Side-chain replacements in a minibinder for a lipocalin-like protein

The target is a lipocalin-like domain-containing protein from Flavobacteriaceae.

Target sequence: MSTHFKINKLLFFSLAIVLLASCNTQVNSKNKNQDPLQGVWKLDAFYTLANSDTIVKNYNKVQHKMYLNGHVLWNADTDENGVDWSGYGTYSFKNDTITETLTSTSKSMKSDVNTYVIPIDFKVNSYKQVNTYYRNDTVFKNIEIFTKID

Starting binder sequence: MSSREILIKVLEEGVKVEPELKELAEEAKKVPKNELVLVANEALKALGAPSGLPGMTSQDAFYFLAYVVKQRLKKNGFKNLEEIDKLLDALES

Structure prediction before any mutation:
Amino acid sequence: MSTHFKINKLLFFSLAIVLLASCNTQVNSKNKNQDPLQGVWKLDAFYTLANSDTIVKNYNKVQHKMYLNGHVLWNADTDENGVDWSGYGTYSFKNDTITETLTSTSKSMKSDVNTYVIPIDFKVNSYKQVNTYYRNDTVFKNIEIFTKID
Amino acid sequence: MSSREILIKVLEEGVKVEPELKELAEEAKKVPKNELVLVANEALKALGAPSGLPGMTSQDAFYFLAYVVKQRLKKNGFKNLEEIDKLLDALES
């Protein structure tokens, strides 16, 4: 009777050690996939262009964006009209293009479109998003510049 | 002039080129201040412009709407742009 109990305790302890090692290995393996977007980014500037004219520029918006293991989260300060700006979703990064699908957002971001295909100019510690919209005879560009802070 | 008053006046100027903006001007009188941006985005959609742009504040969205209204007024042959220009100036301050 005591032999059976001792065997069960040893098996349980050995199984717990193996599970911990397996978890650590799997976590490390996922980190080795080297997603260059992973980290914390701060918004430096926002521009809207119509053709070649800059019609909106903003250097004062406080916004952070985090990319982690296929997830994106961003949050901005409440703006001057009391609007909150936040989003959560998933992302992928391929061919210098971010694809974000937002599944939870502030009311300000409520839209029929929840997936954004975002071409970027990527550097080591910064990236520049450029979204282009063709509307009749006008080419609109929405430009966001981010700097990595962690 | 409040952000609500400016947005209503921008929408009223926009009715000259897009009649659907009249209903949005009435909505702008009723909604909470923090929902005015939703009215502006619907107006941008009605004018065939991009709307709901990430990174844009509500003030930026109101300015962008006023710009689009101005461009549509110009395209439709309106020569007196003083009212929309005053609204653009108010939104920059």
């Amino acid at each position: 009777m005591s032999t059976h109990f001792k065997i069960n305790k040893l098996l349980f302890f050995s199984l717990a050690i193996v599970l911990l090692a397996s978890c650590n290995t799997q976590v490390n393996s996922k980190n080795k996939n080297q997603d260059p977007l992973q980290g914390v980014w701060k918004l430096d500037a926002f521009y809207t262009l119509a053709n070649s004219d800059t019609i909106v520029k903003n250097y004062n918006k406080v916004q952070h964006k985090m990319y982690l293991n296929g997830h994106v989260l961003w949050n901005a300060d409440t703006d001057e009209n009391g609007v909150d700006w936040s989003g959560y979703g998933t992302y992928s990064f391929k061919n210098d293009t971010i694809t974000e699908t937002l599944t939870s957002t502030s009311k300000s971001m409520k839209s029929d479109v929840n997936t954004y295909v975002i071409p970027i100019d990527f550097k080591v510690n910064s990236y520049k998003q450029v979204n282009t919209y063709y509307r009749n005879d006008t080419v609109f560009k929405n430009i966001e510049i981010f700097t990595k802070i962690d | 002039m409040s952000s609500r008053e400016i947005l209503i006046k921008v929408l009223e100027e926009g009715v000259k080129v897009e009649p659907e903006l009249k209903e949005l001007a009435e909505e702008a009188k009723k909604v909470p201040k923090n929902e005015l941006v939703l009215v502006a985005n619907e107006a941008l959609k009605a004018l065939g412009a991009p709307s709901g742009l990430p990174g844009m504040t509500s003030q930026d969205a109101f300015y962008f709407l006023a710009y689009v209204v101005k461009q549509r007024l110009k395209k439709n042959g309106f020569k007196n742009l003083e009212e929309i220009d005053k609204l653009l100036d108010a939104l920059e301050s």

Every structure here, and every gain, loss or lack of change, is a computed estimate rather than a measurement.

What happens when binder Ser58 is changed to His and Phe64 to Leu, both in the fourth helix? The mutant scores far below the reference, the best design so far, which here is the starting binder. Ser58 hydrogen-bonds to target Asp79 and Asn81, while Phe64 rests against target Thr48, Ile55 and Phe140. The mutant cannot be placed reliably on the target. Histidine may crowd the polar site, or leucine may underfill the nonpolar one.

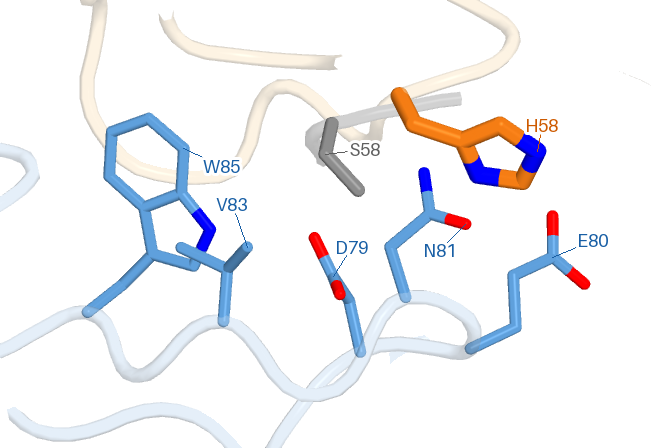
Binder Ser58 to His near target Asp79, Glu80 and Asn81, with the old side chain gray, the new one orange and target residues blue. Each close-up shows one of several predicted models, with close polar atoms joined by dashes; the text goes by what most predictions agree on, which may be fewer bonds.

How does Glu35 to Val, in a binder loop, fare? It is expected to reduce affinity. Glu35 lies against target Lys107 and forms a salt bridge with it, whereas the short, uncharged valine makes no lasting contact. The missing charge pair is a likely cause, though the backbone of binder Gly55 also loses its hydrogen bond to target Glu144.

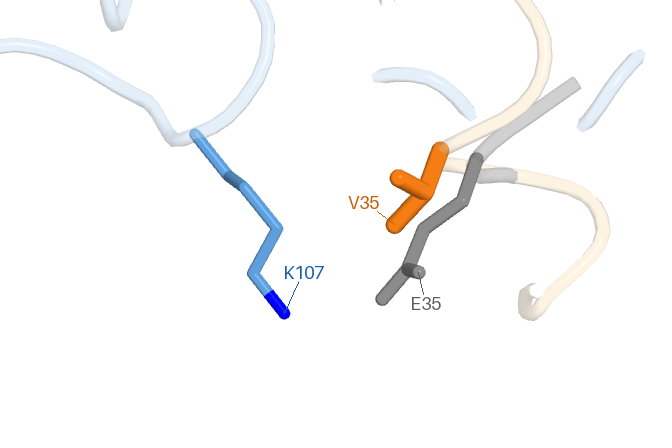
Binder Glu35 to Val, with target Lys107.

What about Gln59 to Glu with Phe62 to Asn, in the binder's fourth helix? This mutant is predicted to bind more weakly. Neutral Gln59 sits against target Glu80, so glutamate brings two negative charges together. Phe62 only grazes target Asn81, and asparagine finds no stable partner. Repulsion is a plausible explanation, but the two replacements cannot be separated.

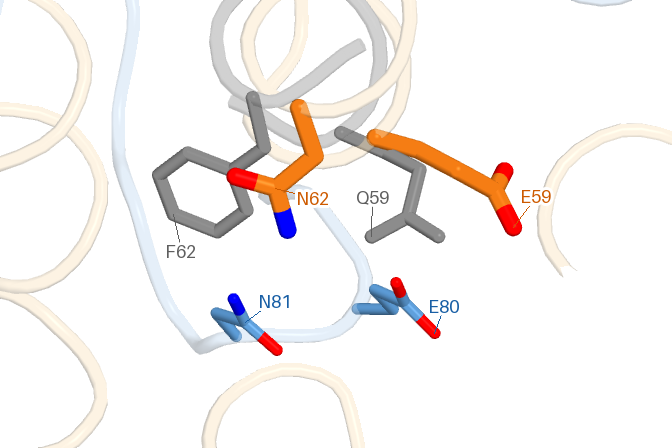
Binder Gln59 to Glu and Phe62 to Asn, with target Glu80 and Asn81.

What does Pro54 to Leu do in the loop before that helix? It is expected to enhance affinity, and Leu54 is carried into the reference. Like proline, leucine touches target Tyr116 and makes a backbone hydrogen bond to target Asn142, while binder Gly55 loses its bond to target Glu144. These contacts do not explain the gain. Removing the proline ring may let the loop settle more comfortably.

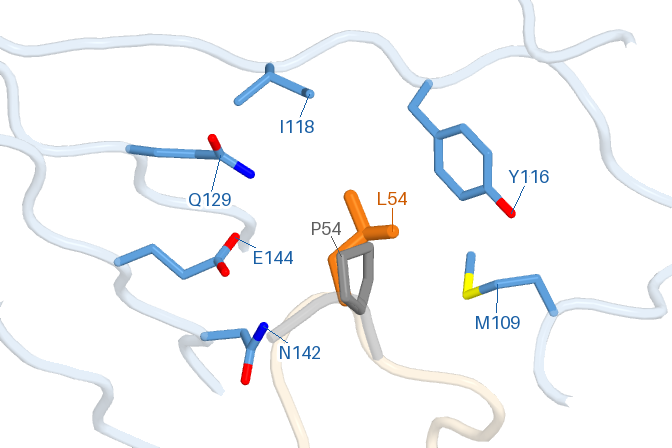
Binder Pro54 to Leu, with target Met109, Tyr116, Asn142 and Glu144.

How does the binder respond to Glu35 to Pro together with Phe62 to Leu? The pair is expected to reduce affinity sharply, and no trustworthy binding arrangement emerges. Proline cannot reproduce the salt bridge from Glu35 to target Lys107, and it constrains the backbone. Phe62 has only a faint contact with target Asn81, but might help support the binder's fold. Either replacement could be responsible.

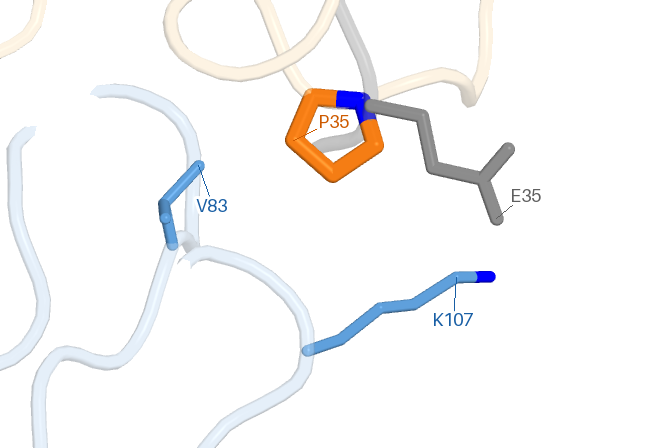
Binder Glu35 to Pro, with target Val83 and Lys107.

What is the effect of Ser3 to Asn, in the binder's first helix? The mutant scores level with the reference, so Ser3 stays. Asparagine keeps the hydrogen bond to target Asn81 and also leans against it. New hydrogen bonds join binder Gly55 to target Glu144 and binder Gln59 to target Asn81, without a net benefit. Either small polar side chain appears to serve here.

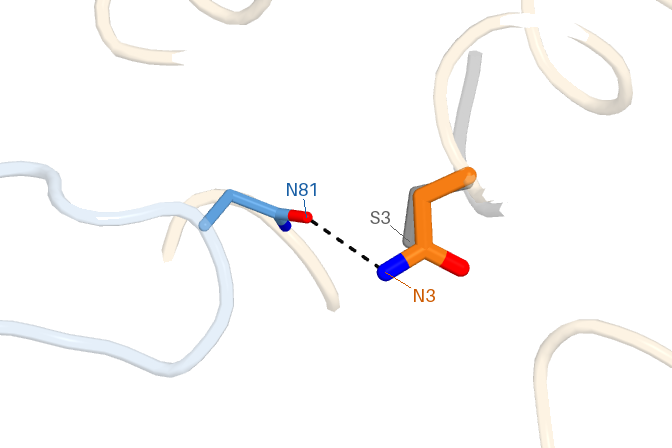
Binder Ser3 to Asn, with target Asn81.

And Ser3 to Tyr, combined with Ala49 to Glu in a binder loop? This mutant is predicted to bind much more weakly. Tyrosine lies against target Glu80 and Asn81, moving its hydrogen bond from Asn81 to Glu80. Glu49 forms a salt bridge with target Arg135, which alanine scarcely reaches. However, the binder shifts: its Leu38 leaves target Ser108, and its Pro50 leaves target Tyr133 and Phe140. The new polar contacts may come at the expense of the overall fit.

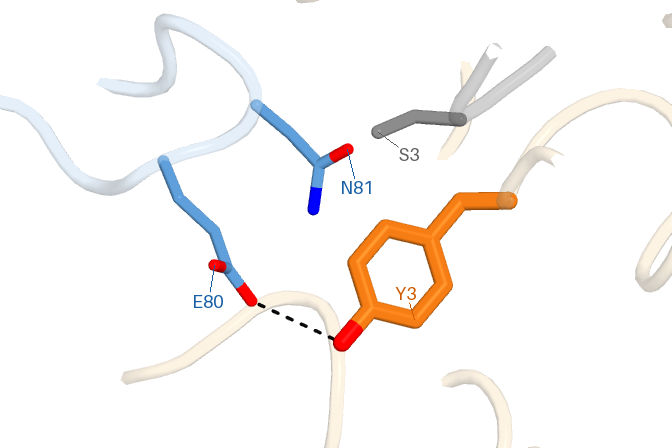
Binder Ser3 to Tyr, with target Glu80 and Asn81.

What follows from Val37 to Leu in the binder's third helix and Gly55 to Leu in the loop after it? The mutant scores below the reference. Leu37 meets the same target residues as valine, Val83 and Trp85. Leu55 retains the backbone hydrogen bond to target Lys61 and adds contact with target Trp85 and Met109. Meanwhile, binder Leu53 loses target Asn142, and binder Leu54 trades target Tyr116 for Asn142. Extra bulk may displace these neighbors, although neither replacement is tested alone.

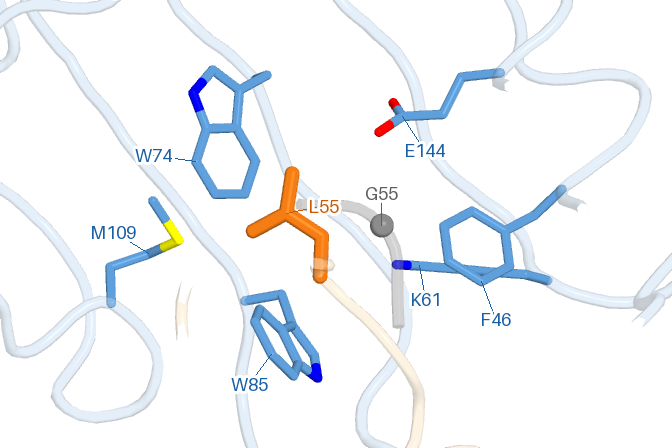
Binder Gly55 to Leu, with target Lys61, Trp85 and Met109.

How do Ser3 to Thr and Leu53 to Trp work out in the binder? Together they are predicted to make it bind more tightly, and both join Leu54 in the reference. Threonine preserves the hydrogen bond to target Asn81. In the loop, Leu53 touches target Tyr133 and Asn142, but tryptophan instead lies against target Trp74, Trp85 and Met109, a nonpolar patch well suited to a broad ring. Binder Leu54 takes over Tyr133, and the backbone of binder Gly48 bonds to target Arg135. Tryptophan makes the more visible difference, but the gain belongs to the pair.

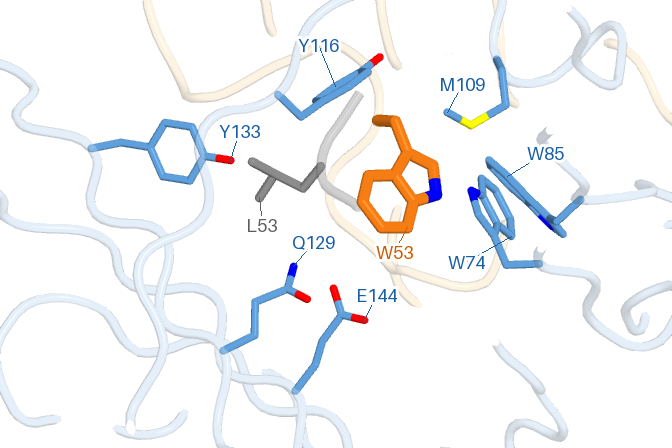
Binder Leu53 to Trp, with target Trp74, Trp85, Met109 and Tyr133.

What comes of Thr57 to Ser, in the same binder loop? It is expected to reduce affinity. Threonine fits against target Lys61 and Asp79, while serine only brushes these and target Asn58 and Trp85. A new salt bridge between binder Lys45 and target Asp112 does not compensate. Threonine's methyl group probably supplies the close fit.

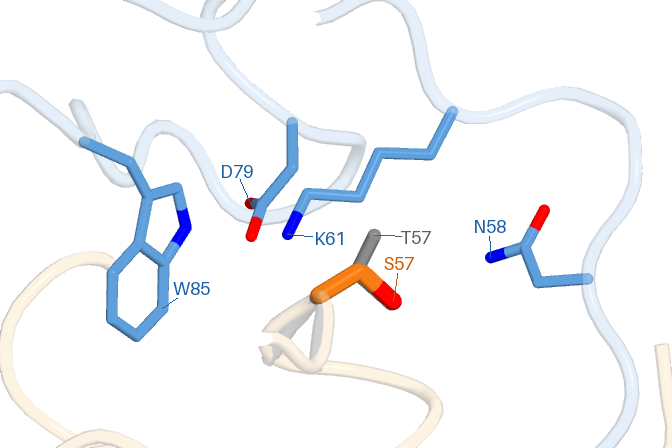
Binder Thr57 to Ser, with target Asn58, Lys61, Asp79 and Trp85.

Where does the binder stand with Trp53 to Val and Gln59 to Asn? It scores below the reference. Valine touches target Phe46 and Asn142 in place of the Trp74, Trp85 and Met109 patch, and binder Leu54 loses both target Tyr133 and its backbone bond to Asn142. Asn59 keeps the hydrogen bond that Gln59 now makes to target Asn81 and adds one to Glu80. Lost packing in the loop seems the likelier cause, though it is not isolated.

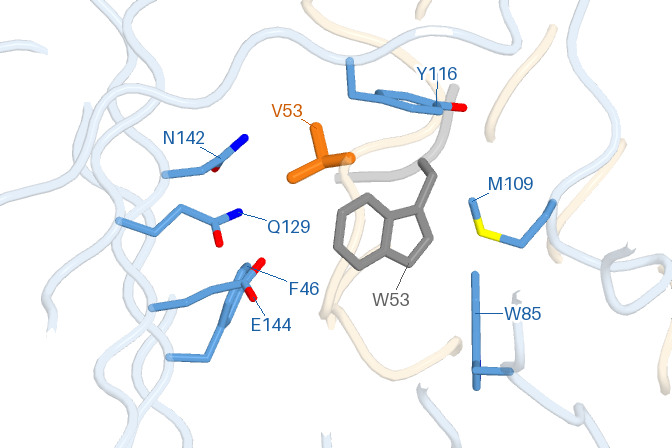
Binder Trp53 to Val, with target Phe46, Trp85, Met109 and Asn142.

What if binder Leu54 is changed back to Pro, now beside Trp53? The mutant is predicted to bind more weakly. Leucine contacts target Tyr133 and bonds through its backbone to target Asn142. Proline instead bonds to target Lys61 and touches target Trp74 and Met109, while binder Trp53 moves from target Trp74 and Trp85 to Phe46 and Asn142. Leucine is thus preferred in both settings, perhaps because proline restricts the loop's shape.

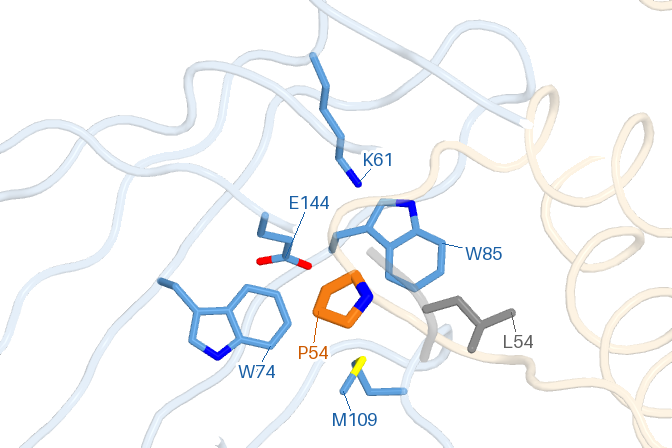
Binder Leu54 to Pro, with the old binder overlaid on the new pose, near target Lys61, Trp74 and Met109.

What is the result of binder Trp53 to Leu with Asp60 to Met? A large drop in affinity is expected. Leu53 touches target Tyr133 rather than the Trp74, Trp85 and Met109 patch. In the fourth helix, Asp60 touches target Val56 and hydrogen-bonds to target Asn58; methionine keeps Val56 and adds target Phe46 and Tyr59, but gives up the bond. Binder Pro50 also loses target Arg135 and Phe140. Removing the ring and the polar link may both contribute.

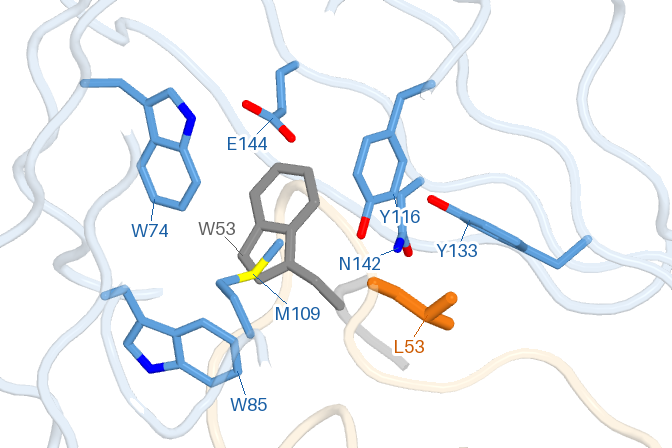
Binder Trp53 to Leu, with target Trp74, Trp85, Met109 and Tyr133.

How does Met56 to Ser, in the binder loop, compare? It scores below the reference. Methionine spans target Phe46 and Thr48. Serine keeps Phe46 and gains a backbone hydrogen bond to target Lys61, but binder Trp53 leaves target Trp74 and Trp85 for Phe46 and Thr48. The long nonpolar side chain may therefore both cover its own site and keep the tryptophan in place.

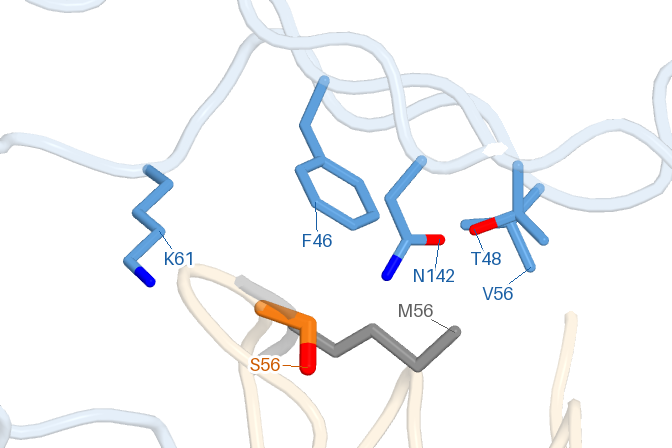
Binder Met56 to Ser, with target Phe46, Thr48 and Lys61.

What does binder Gly55 to Phe do? It is expected to reduce affinity. The backbone hydrogen bond to target Lys61 survives and the ring touches target Glu144, but binder Trp53 loses target Trp74 and Met109, and binder Leu54 loses target Tyr133. As in the mutant containing Leu55, a side chain here appears to unsettle its neighbors.

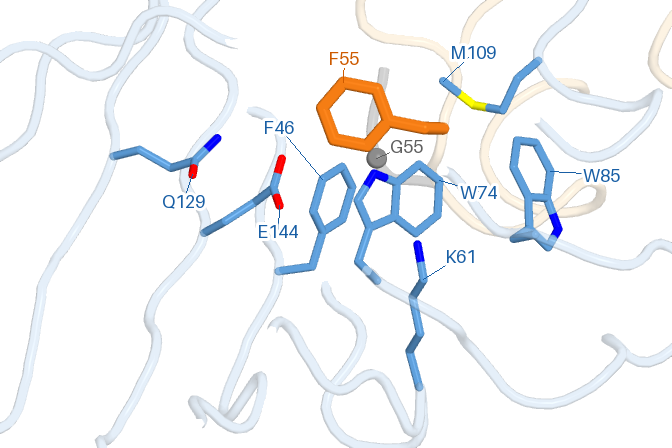
Binder Gly55 to Phe, with target Lys61, Trp74, Met109 and Glu144.

Which design is best overall? It carries Ser3 to Thr, Leu53 to Trp and Pro54 to Leu. It is predicted to bind more tightly than the starting binder, and its interface is modelled with confidence.

Final binder sequence: MSTREILIKVLEEGVKVEPELKELAEEAKKVPKNELVLVANEALKALGAPSGWLGMTSQDAFYFLAYVVKQRLKKNGFKNLEEIDKLLDALES

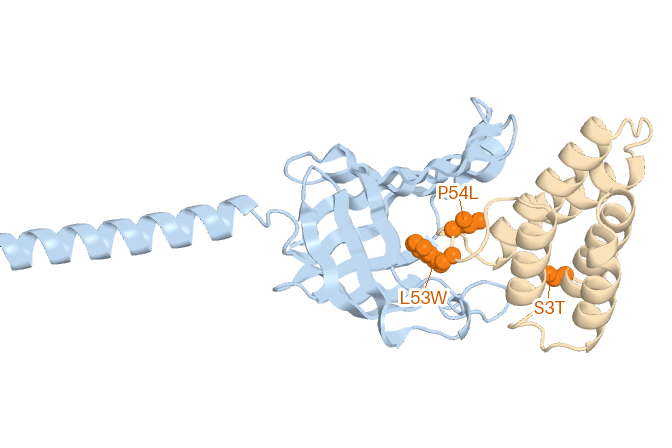
The final complex, with the target pale blue, the binder pale orange and side chains that differ from the start as orange spheres.

What, then, does this target want from a binder? The predictions favor a closely fitted loop at binder positions 53 to 57: a large aromatic at 53 against target Trp74, Trp85 and Met109, leucine at 54 by target Tyr133, glycine at 55, methionine at 56 over target Phe46 and Thr48, and threonine at 57 against target Lys61 and Asp79. Single replacements support the choices at 54 to 57, while the evidence for Trp53 comes from paired ones.

Around target Asp79, Glu80 and Asn81, the favored designs have small polar side chains at binder positions 3 and 58 and neutral Gln59. They also keep binder Asp60 bonded to target Asn58, and binder Pro50 and Phe64 against target Phe140. Binder Glu35 is preferred to valine, although its salt bridge to target Lys107 is not evident in the final model. The predictions argue against proline at 54, bulk at 55 and smaller side chains at 56 or 57, and less certainly against a negative charge facing target Glu80 or added contacts that displace the existing packing.